The starting design is a 92-residue minibinder that lays its second and third helices across the ribose operon repressor of Enterobacteriaceae.

Target sequence: MMDWAPFDGDSDLIQDNSLLGGDLATQYLIDKGHTRIACITGPLDKTPARLRLEGYRAAMKRAGLNIPDGYEVTGDFEFNGGFDAMRQLLSHPLRPQAVFTGNDAMAVGVYQALYQAELQVPQDIAVIGYDDIELASFMTPPLTTIHQPKVNWGSWRLMYSSIG

Starting design: SLLLAAQGLTPAEVLAEMDEIEADYKRKMAKLRKEFQRILAKNRKEMARRGGAKVEDSRKRNIRYMRRQIRETKAKHEAKEAELDALMRAVL

This is the structural model for those sequences.
Amino acid sequence: MMDWAPFDGDSDLIQDNSLLGGDLATQYLIDKGHTRIACITGPLDKTPARLRLEGYRAAMKRAGLNIPDGYEVTGDFEFNGGFDAMRQLLSHPLRPQAVFTGNDAMAVGVYQALYQAELQVPQDIAVIGYDDIELASFMTPPLTTIHQPKVNWGSWRLMYSSIG
Amino acid sequence: SLLLAAQGLTPAEVLAEMDEIEADYKRKMAKLRKEFQRILAKNRKEMARRGGAKVEDSRKRNIRYMRRQIRETKAKHEAKEAELDALMRAVL
Repeated sequence: MMDWAPFDGDSDLIQDNSLLGGDLATQYLIDKGHTRIACITGPLDKTPARLRLEGYRAAMKRAGLNIPDGYEVTGDFEFNGGFDAMRQLLSHPLRPQAVFTGNDAMAVGVYQALYQAELQVPQDIAVIGYDDIELASFMTPPLTTIHQPKVNWGSWRLMYSSIG
Repeated sequence: SLLLAAQGLTPAEVLAEMDEIEADYKRKMAKLRKEFQRILAKNRKEMARRGGAKVEDSRKRNIRYMRRQIRETKAKHEAKEAELDALMRAVL
């Protein structure tokens, strides 16, 4: 549907894709039927964190879904920020059905907070992360995350077959 | 560099080299996955003993270290992919 730049750098390409990535991550949760969707952001003095939050807001607005007060929680792109933010969301009077975390390191903290609350992913709370597909695949259960590959070697295999 | 070592290779041989670096990458990532899952299990046991206290600084440094190892391994792999991509473009 949308073109993607690689996620693995820290450059303008990540910033250009961050709005789209936050939107796609949130839309995935909306497509699963979730309506109470929270966002754990990175530090908002960082442009990628702000753009991912804006993507979340755009998807929620497009779907006509409300964002309750306290559903946007600022993390730090690290384990403890994600852990603390998820604990804060669990204390909210309206428990979210799903959480978008602005990176996968925070999602590790989210998983720990849910484990301690005896809640299961995705049955009790669905979680989507961002940008670290290898880390995401190491988690139990595997974390859904937003990622685009830089090089498609299948294209080379097809081209060689045509030339050769 | 891979480009210098690959002088005289056919496109099929470049693709075979890509298969080799993919296999090596998968082996390295499987090792990192096991180590990371061991760290996560240790953190869960620690926090269960402490009744929900925050992960100690040493534990979050371990997660940060593992994330760096994963990213560095991926970056080295992507650099090799980029070299082979450039070689394929030159051979075709």

Every structure and binding change described here is a computational prediction, not a laboratory measurement.

At the center of the interface, the binder's F36 rests against the target's V108, L135 and F138. At one end, binder residues including L15, L84 and M88 cover an aromatic patch formed by the target's W153, W156 and Y160. At the other, the binder's V55 and I63 meet the target's F79. Each new design is made from, and compared with, the best so far, called the working design. Substitutions always refer to the binder.

Problem: Would Y25G+R64Q+R89W hurt the binder's grip on the target?

Solution: Yes, it is predicted to weaken binding. In the working design, Y25 hydrogen-bonds to the target's E134, R64 pairs with the target's E78, and R89 lies against the target's W156. Glycine and glutamine plausibly forfeit the first two interactions, but the new design cannot be placed reliably. It is set aside.

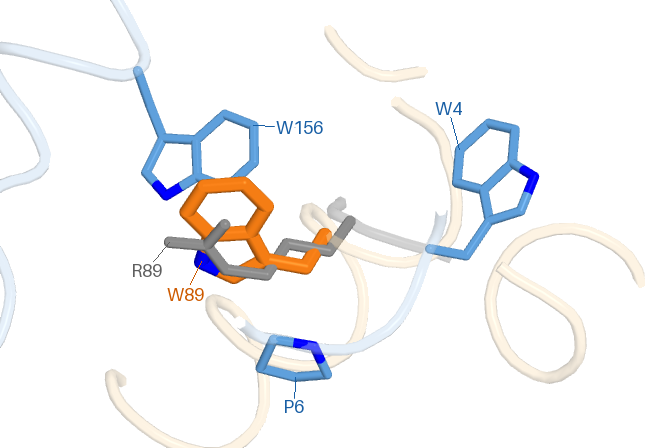
R89W, with the old side chain in gray, the new one in orange, and the target's W4, P6 and W156 in blue. Throughout, dashed lines are the polar contacts of just the one model drawn; the discussion ignores those that don't recur across predictions.

Problem: Rank D19I+F36Y+G52S against the working design: which binds more strongly?

Solution: The working design is predicted to, and it stays. Isoleucine cannot keep D19's salt bridge to the target's R157, while F36Y brings a hydroxyl to a hydrophobic patch. Either might cost something, though the new binding geometry is uncertain.

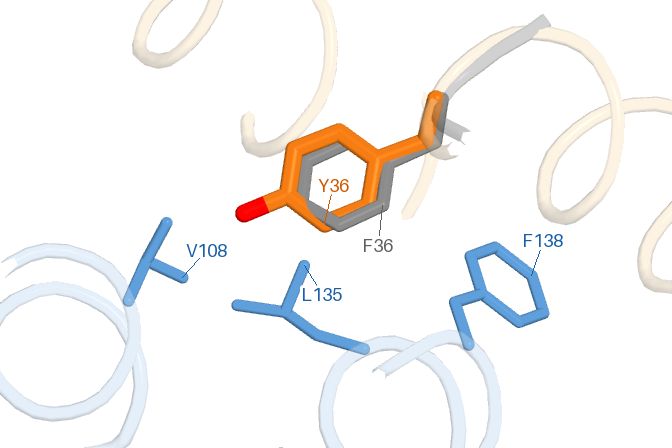
F36Y, overlaid on the working design's pose, with target residues V108, L135 and F138.

Problem: Does I70N+R89I+L92D improve recognition of the target?

Solution: No, predicted recognition worsens, and the design is dropped. The binder's I70 touches the target's F138, and its R89 and L92 touch the target's W156. Polar asparagine and charged aspartate probably suit these rings less well, but there is no dependable structure to confirm it.

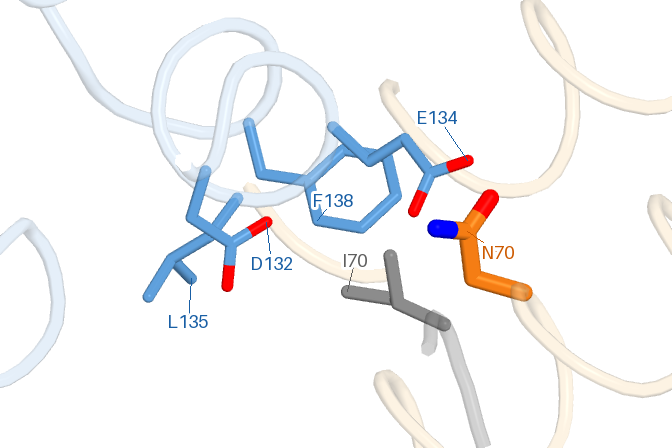
I70N beside target residues D132, E134, L135 and F138.

Problem: Following L15G+R33Q+L40K, how does the binder compare with the working design?

Solution: It is expected to bind worse and is not kept. L15G removes a side chain that spans the target's W153, R157 and Y160, R33Q alters a contact with the target's F138, and L40K puts a charge near the target's V108. With the placement unresolved, all three remain suspects.

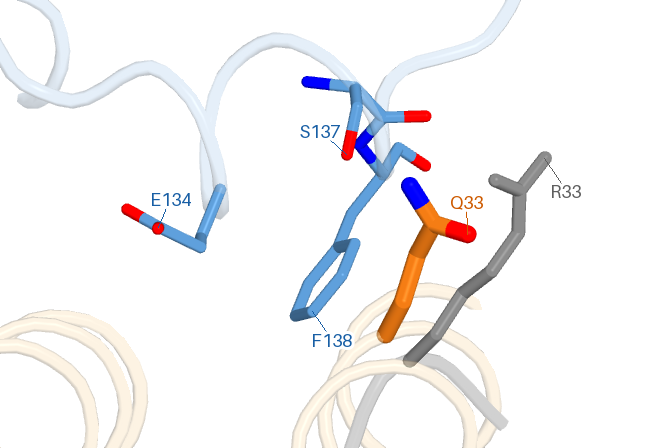
R33Q, overlaid on the working design's pose, with target residues E134, S137 and F138.

Problem: Briefly, what does F36L+Q37I+R89V do to binding?

Solution: It impairs predicted binding, so the working design stands. No clear arrangement emerges, but F36L offers less surface to the target's central hydrophobic patch, and Q37I removes an amide that can hydrogen-bond to the backbone of the target's F138. Both may contribute.

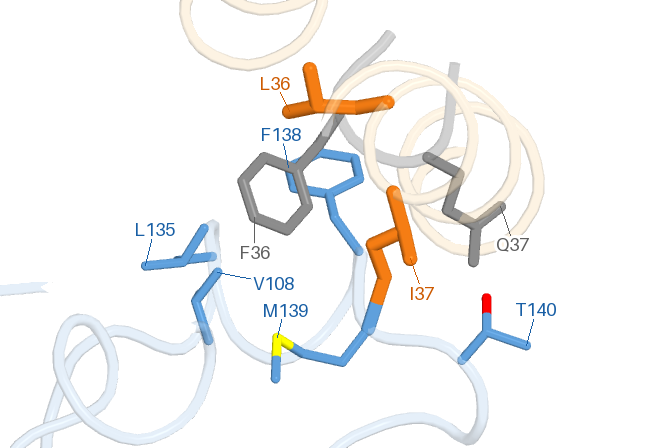
F36L and Q37I near target residues V108, L135, F138 and M139.

Problem: Suppose M29T+E78I+L84D is introduced. What happens to binding?

Solution: Computed binding decreases, and nothing is carried forward. E78I gives up a salt bridge to the target's K150, L84D replaces a hydrophobic partner of the target's W153 with a charge, and M29T shortens a neighbor of the target's E134. The model is too uncertain to say which matters.

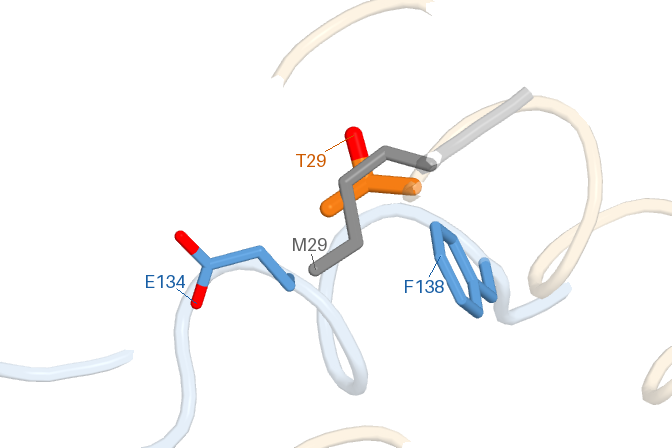
M29T, overlaid on the working design's pose, with target residues E134 and F138.

Problem: Would V55N+E78R loosen the binder's hold?

Solution: No, predicted binding holds about steady, and the working design remains. V55N makes a partner of the target's F79 polar, and E78R reverses the charge facing the target's K150. Both look unfavorable, so the old contacts do not explain the tie, and the new ones cannot be trusted.

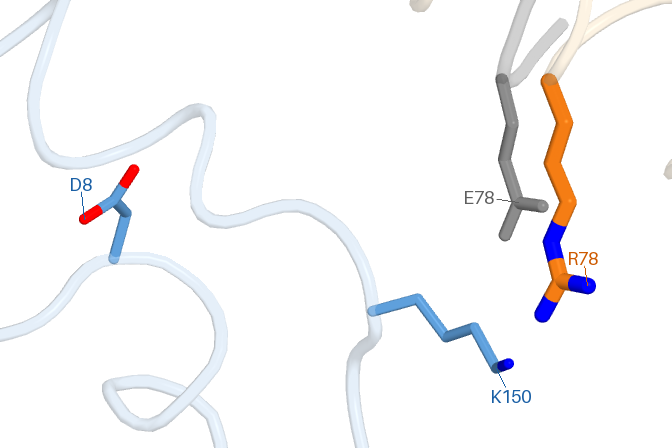
E78R with target residues D8 and K150.

Problem: Which binds more strongly, R33V+Q37W+L92A or the working design?

Solution: The working design is predicted to be stronger and is retained. The binder's R33 and Q37 both engage the target's F138, while its L92 meets the target's W156. Shortening two side chains and swapping an amide for a bulky ring may disturb these contacts, though how this design sits is unclear.

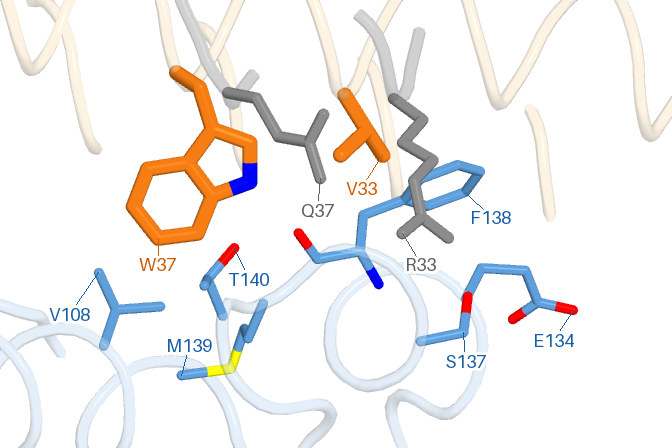
Q37W and R33V near target residues E134, S137, F138 and M139.

Problem: Does R33K+R67L confer better recognition of the target?

Solution: Yes, predicted recognition improves greatly, and this becomes the working design. K33 keeps the old contact with the target's F138. Where R67 touched the target's A105, L67 nestles against the target's F79, V108 and L135. Leucine plausibly suits this greasy surface better than a charged group does, although neither substitution is tested alone.

The binder also shifts. Its N43 gains a hydrogen bond to the target's Q112 and its M47 reaches the target's Y115, while its M29 replaces its L32 against the target's F138.

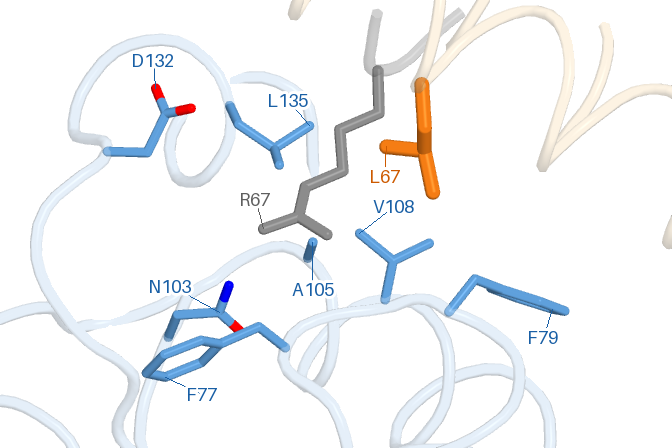
R67L among target residues F79, A105, V108 and L135.

Problem: After K33I+E81W, how does binding compare with the working design?

Solution: It is predicted to be far worse, and the pair is discarded. The binder's K33 lies along the target's F138, and its E81 touches and hydrogen-bonds to the target's W153. Branched isoleucine or bulky tryptophan may fit poorly, but no reliable complex shows how.

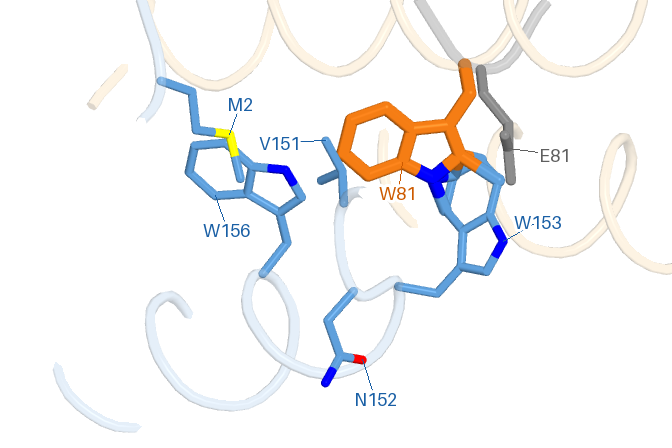
E81W beside target residues V151, W153 and W156.

Problem: In short, how does F36V+L67W+R89W affect binding?

Solution: It severely impairs predicted binding and is not adopted. The binder's F36 and L67 share the target's V108 and L135. Shrinking one and enlarging the other could leave a gap beside a clash, a tentative reading since the model settles on no firm placement.

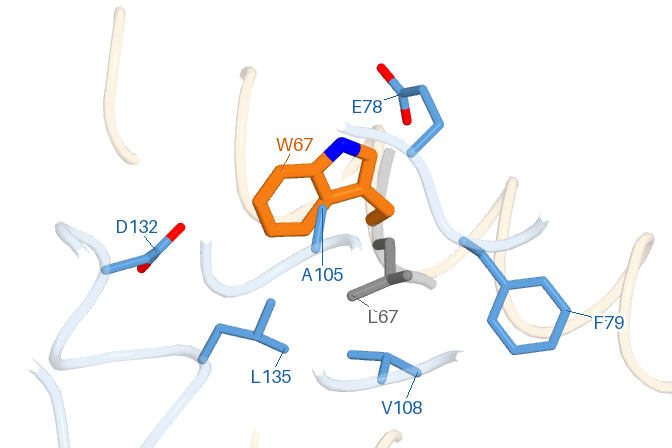
L67W among target residues F79, A105, V108 and L135.

Problem: If L15V+K60L is introduced, what happens to binding?

Solution: Predicted binding stays roughly put, and the working design is unchanged. L15V trades the target's Y160 for its W153, W156 and R157. K60L keeps the target's F79 but loses its F83. Elsewhere, new packing appears while hydrogen bonds to the target's Q112 and W153 disappear, so gains and losses may cancel.

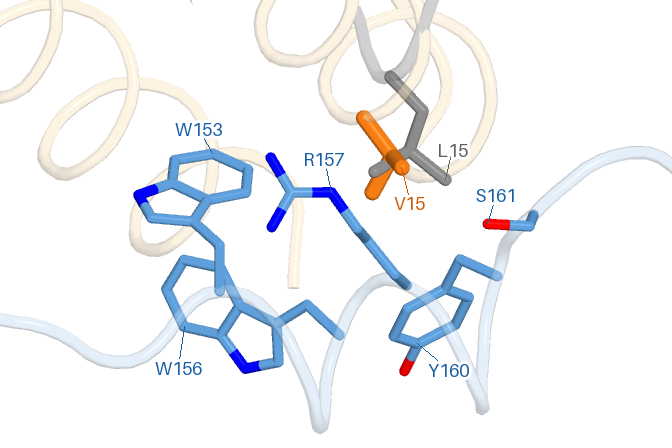
L15V with target residues W153, W156, R157 and Y160.

Problem: Would L40W+K60L+E81F hurt the binder's grip?

Solution: No, it is predicted to improve it, and all three substitutions enter the working design. L40 only grazed the target, whereas W40 spreads over the target's V108, Y111, Q112, Y115 and M139. E81F exchanges a hydrogen bond for broader packing against the target's V151, W153 and W156, and L60 meets the target's F79 and Q112. Added aromatic coverage may explain the gain, but no one substitution can claim it.

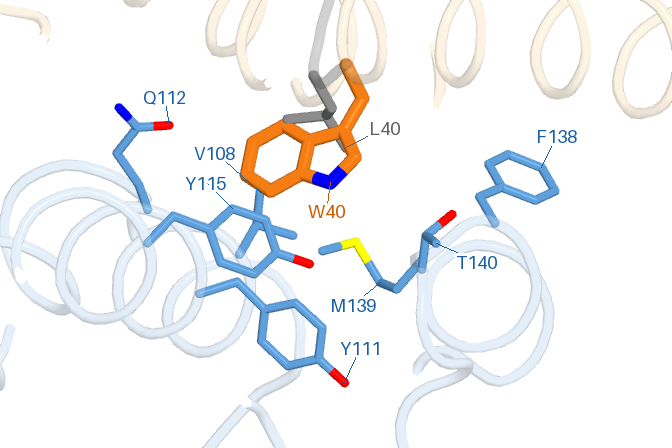
L40W with target residues V108, Y111, Q112, Y115 and M139.

Problem: Rank G52A+R59V+L60K against the working design: which binds more strongly?

Solution: The new design is predicted to be stronger and becomes the working design. A52 adds a methyl group against the target's Q116, V59 just brushes the target's Q112, and the restored K60 lies across the target's F79 and F83. The binder's E56 also gains a salt bridge to the target's R87. Alanine may steady the helix better than glycine, though its effect is not isolated.

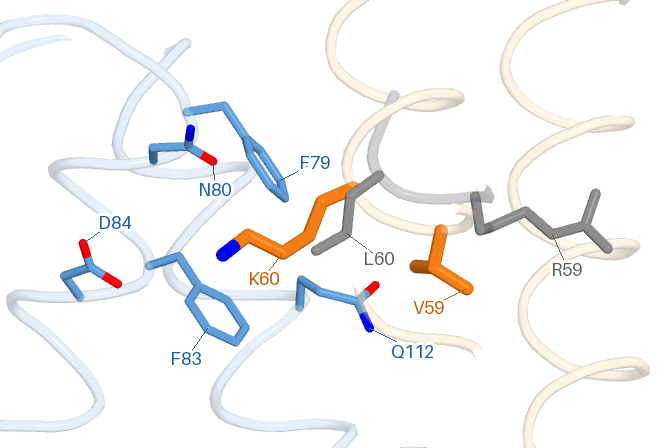
L60K and R59V near target residues F79, F83 and Q112.

Problem: Does F36Y+W40Q+I63V improve recognition?

Solution: No, predicted recognition is essentially unaffected, and the working design stays. Y36 preserves the contacts with the target's L135, F138 and M139, and V63 still reaches the target's F79. Q40 loses most of the tryptophan's packing. The contacts do not explain why this costs so little, but the tie suggests that W40 is not essential.

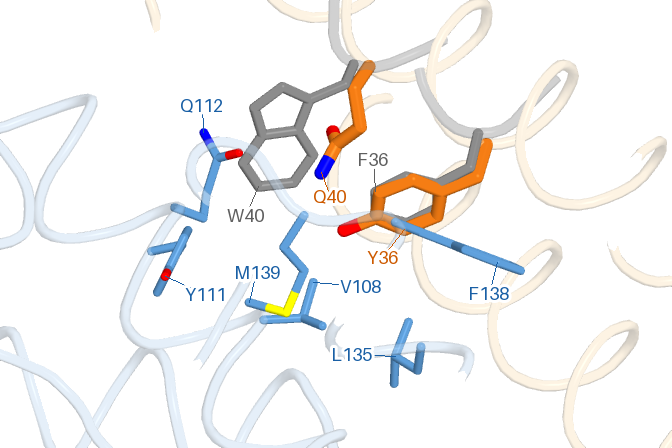
F36Y and W40Q with target residues V108, Q112, L135, F138 and M139.

Problem: Following F36V+R44Y, how does the binder compare with the working design?

Solution: It is expected to bind far worse and is set aside. F36V removes the ring from the target's L135, F138 and M139, and R44Y replaces a residue that hydrogen-bonds to the target's Q112 and leans on its Y115. Either could be responsible, as the new contacts are undetermined.

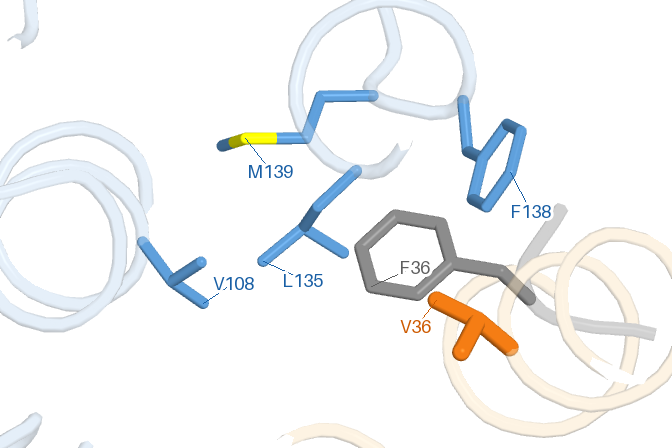
F36V with target residues V108, L135, F138 and M139.

The best design overall carries R33K+L40W+G52A+R59V+R67L+E81F. It is predicted to bind far better than the start, with a confidently modelled interface.

Final design: SLLLAAQGLTPAEVLAEMDEIEADYKRKMAKLKKEFQRIWAKNRKEMARRGAAKVEDSVKRNIRYMLRQIRETKAKHEAKFAELDALMRAVL

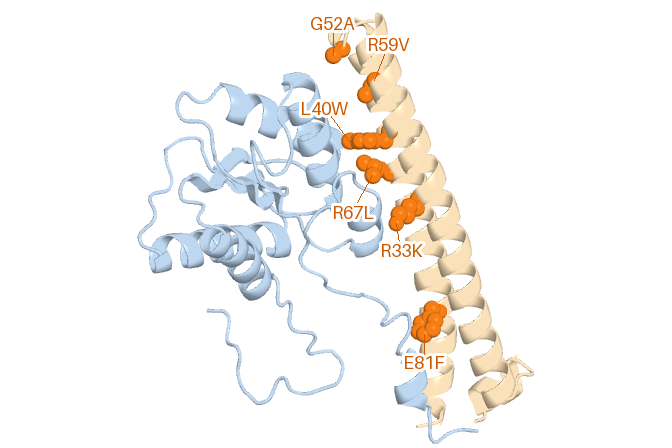
The final complex, with the target in pale blue, the binder in pale orange, and side chains that differ from the start as orange spheres.

The predictions favor a hydrophobic center over the target's F79, V108, L135, F138 and M139, with leucine at binder position 67 and an aromatic ring at 36, where tyrosine can be tolerated in place of phenylalanine. Tryptophan at binder position 40 extends this surface, though a design with glutamine does about as well. Around the center, they favor long polar side chains: the binder's K33 and Q37 at the target's F138, and its R44 at the target's Q112 and Y115.

At one end, the favored design sets its F81, L15, M88 and L92 against the target's aromatic patch of W153, W156 and Y160. At the other, its small A52 meets the target's Q116, its acidic E56 pairs with the target's R87, and its K60 covers the target's F79 and F83.

Because substitutions always come in groups, what to avoid is an inference. The predictions disfavor designs with smaller aliphatic residues at binder position 36, valine or isoleucine at 33, hydrophobic replacements at 37, tryptophan at 67 or 81, loss of arginine at 89, or glycine or aspartate in place of the leucines facing the target's aromatic patch.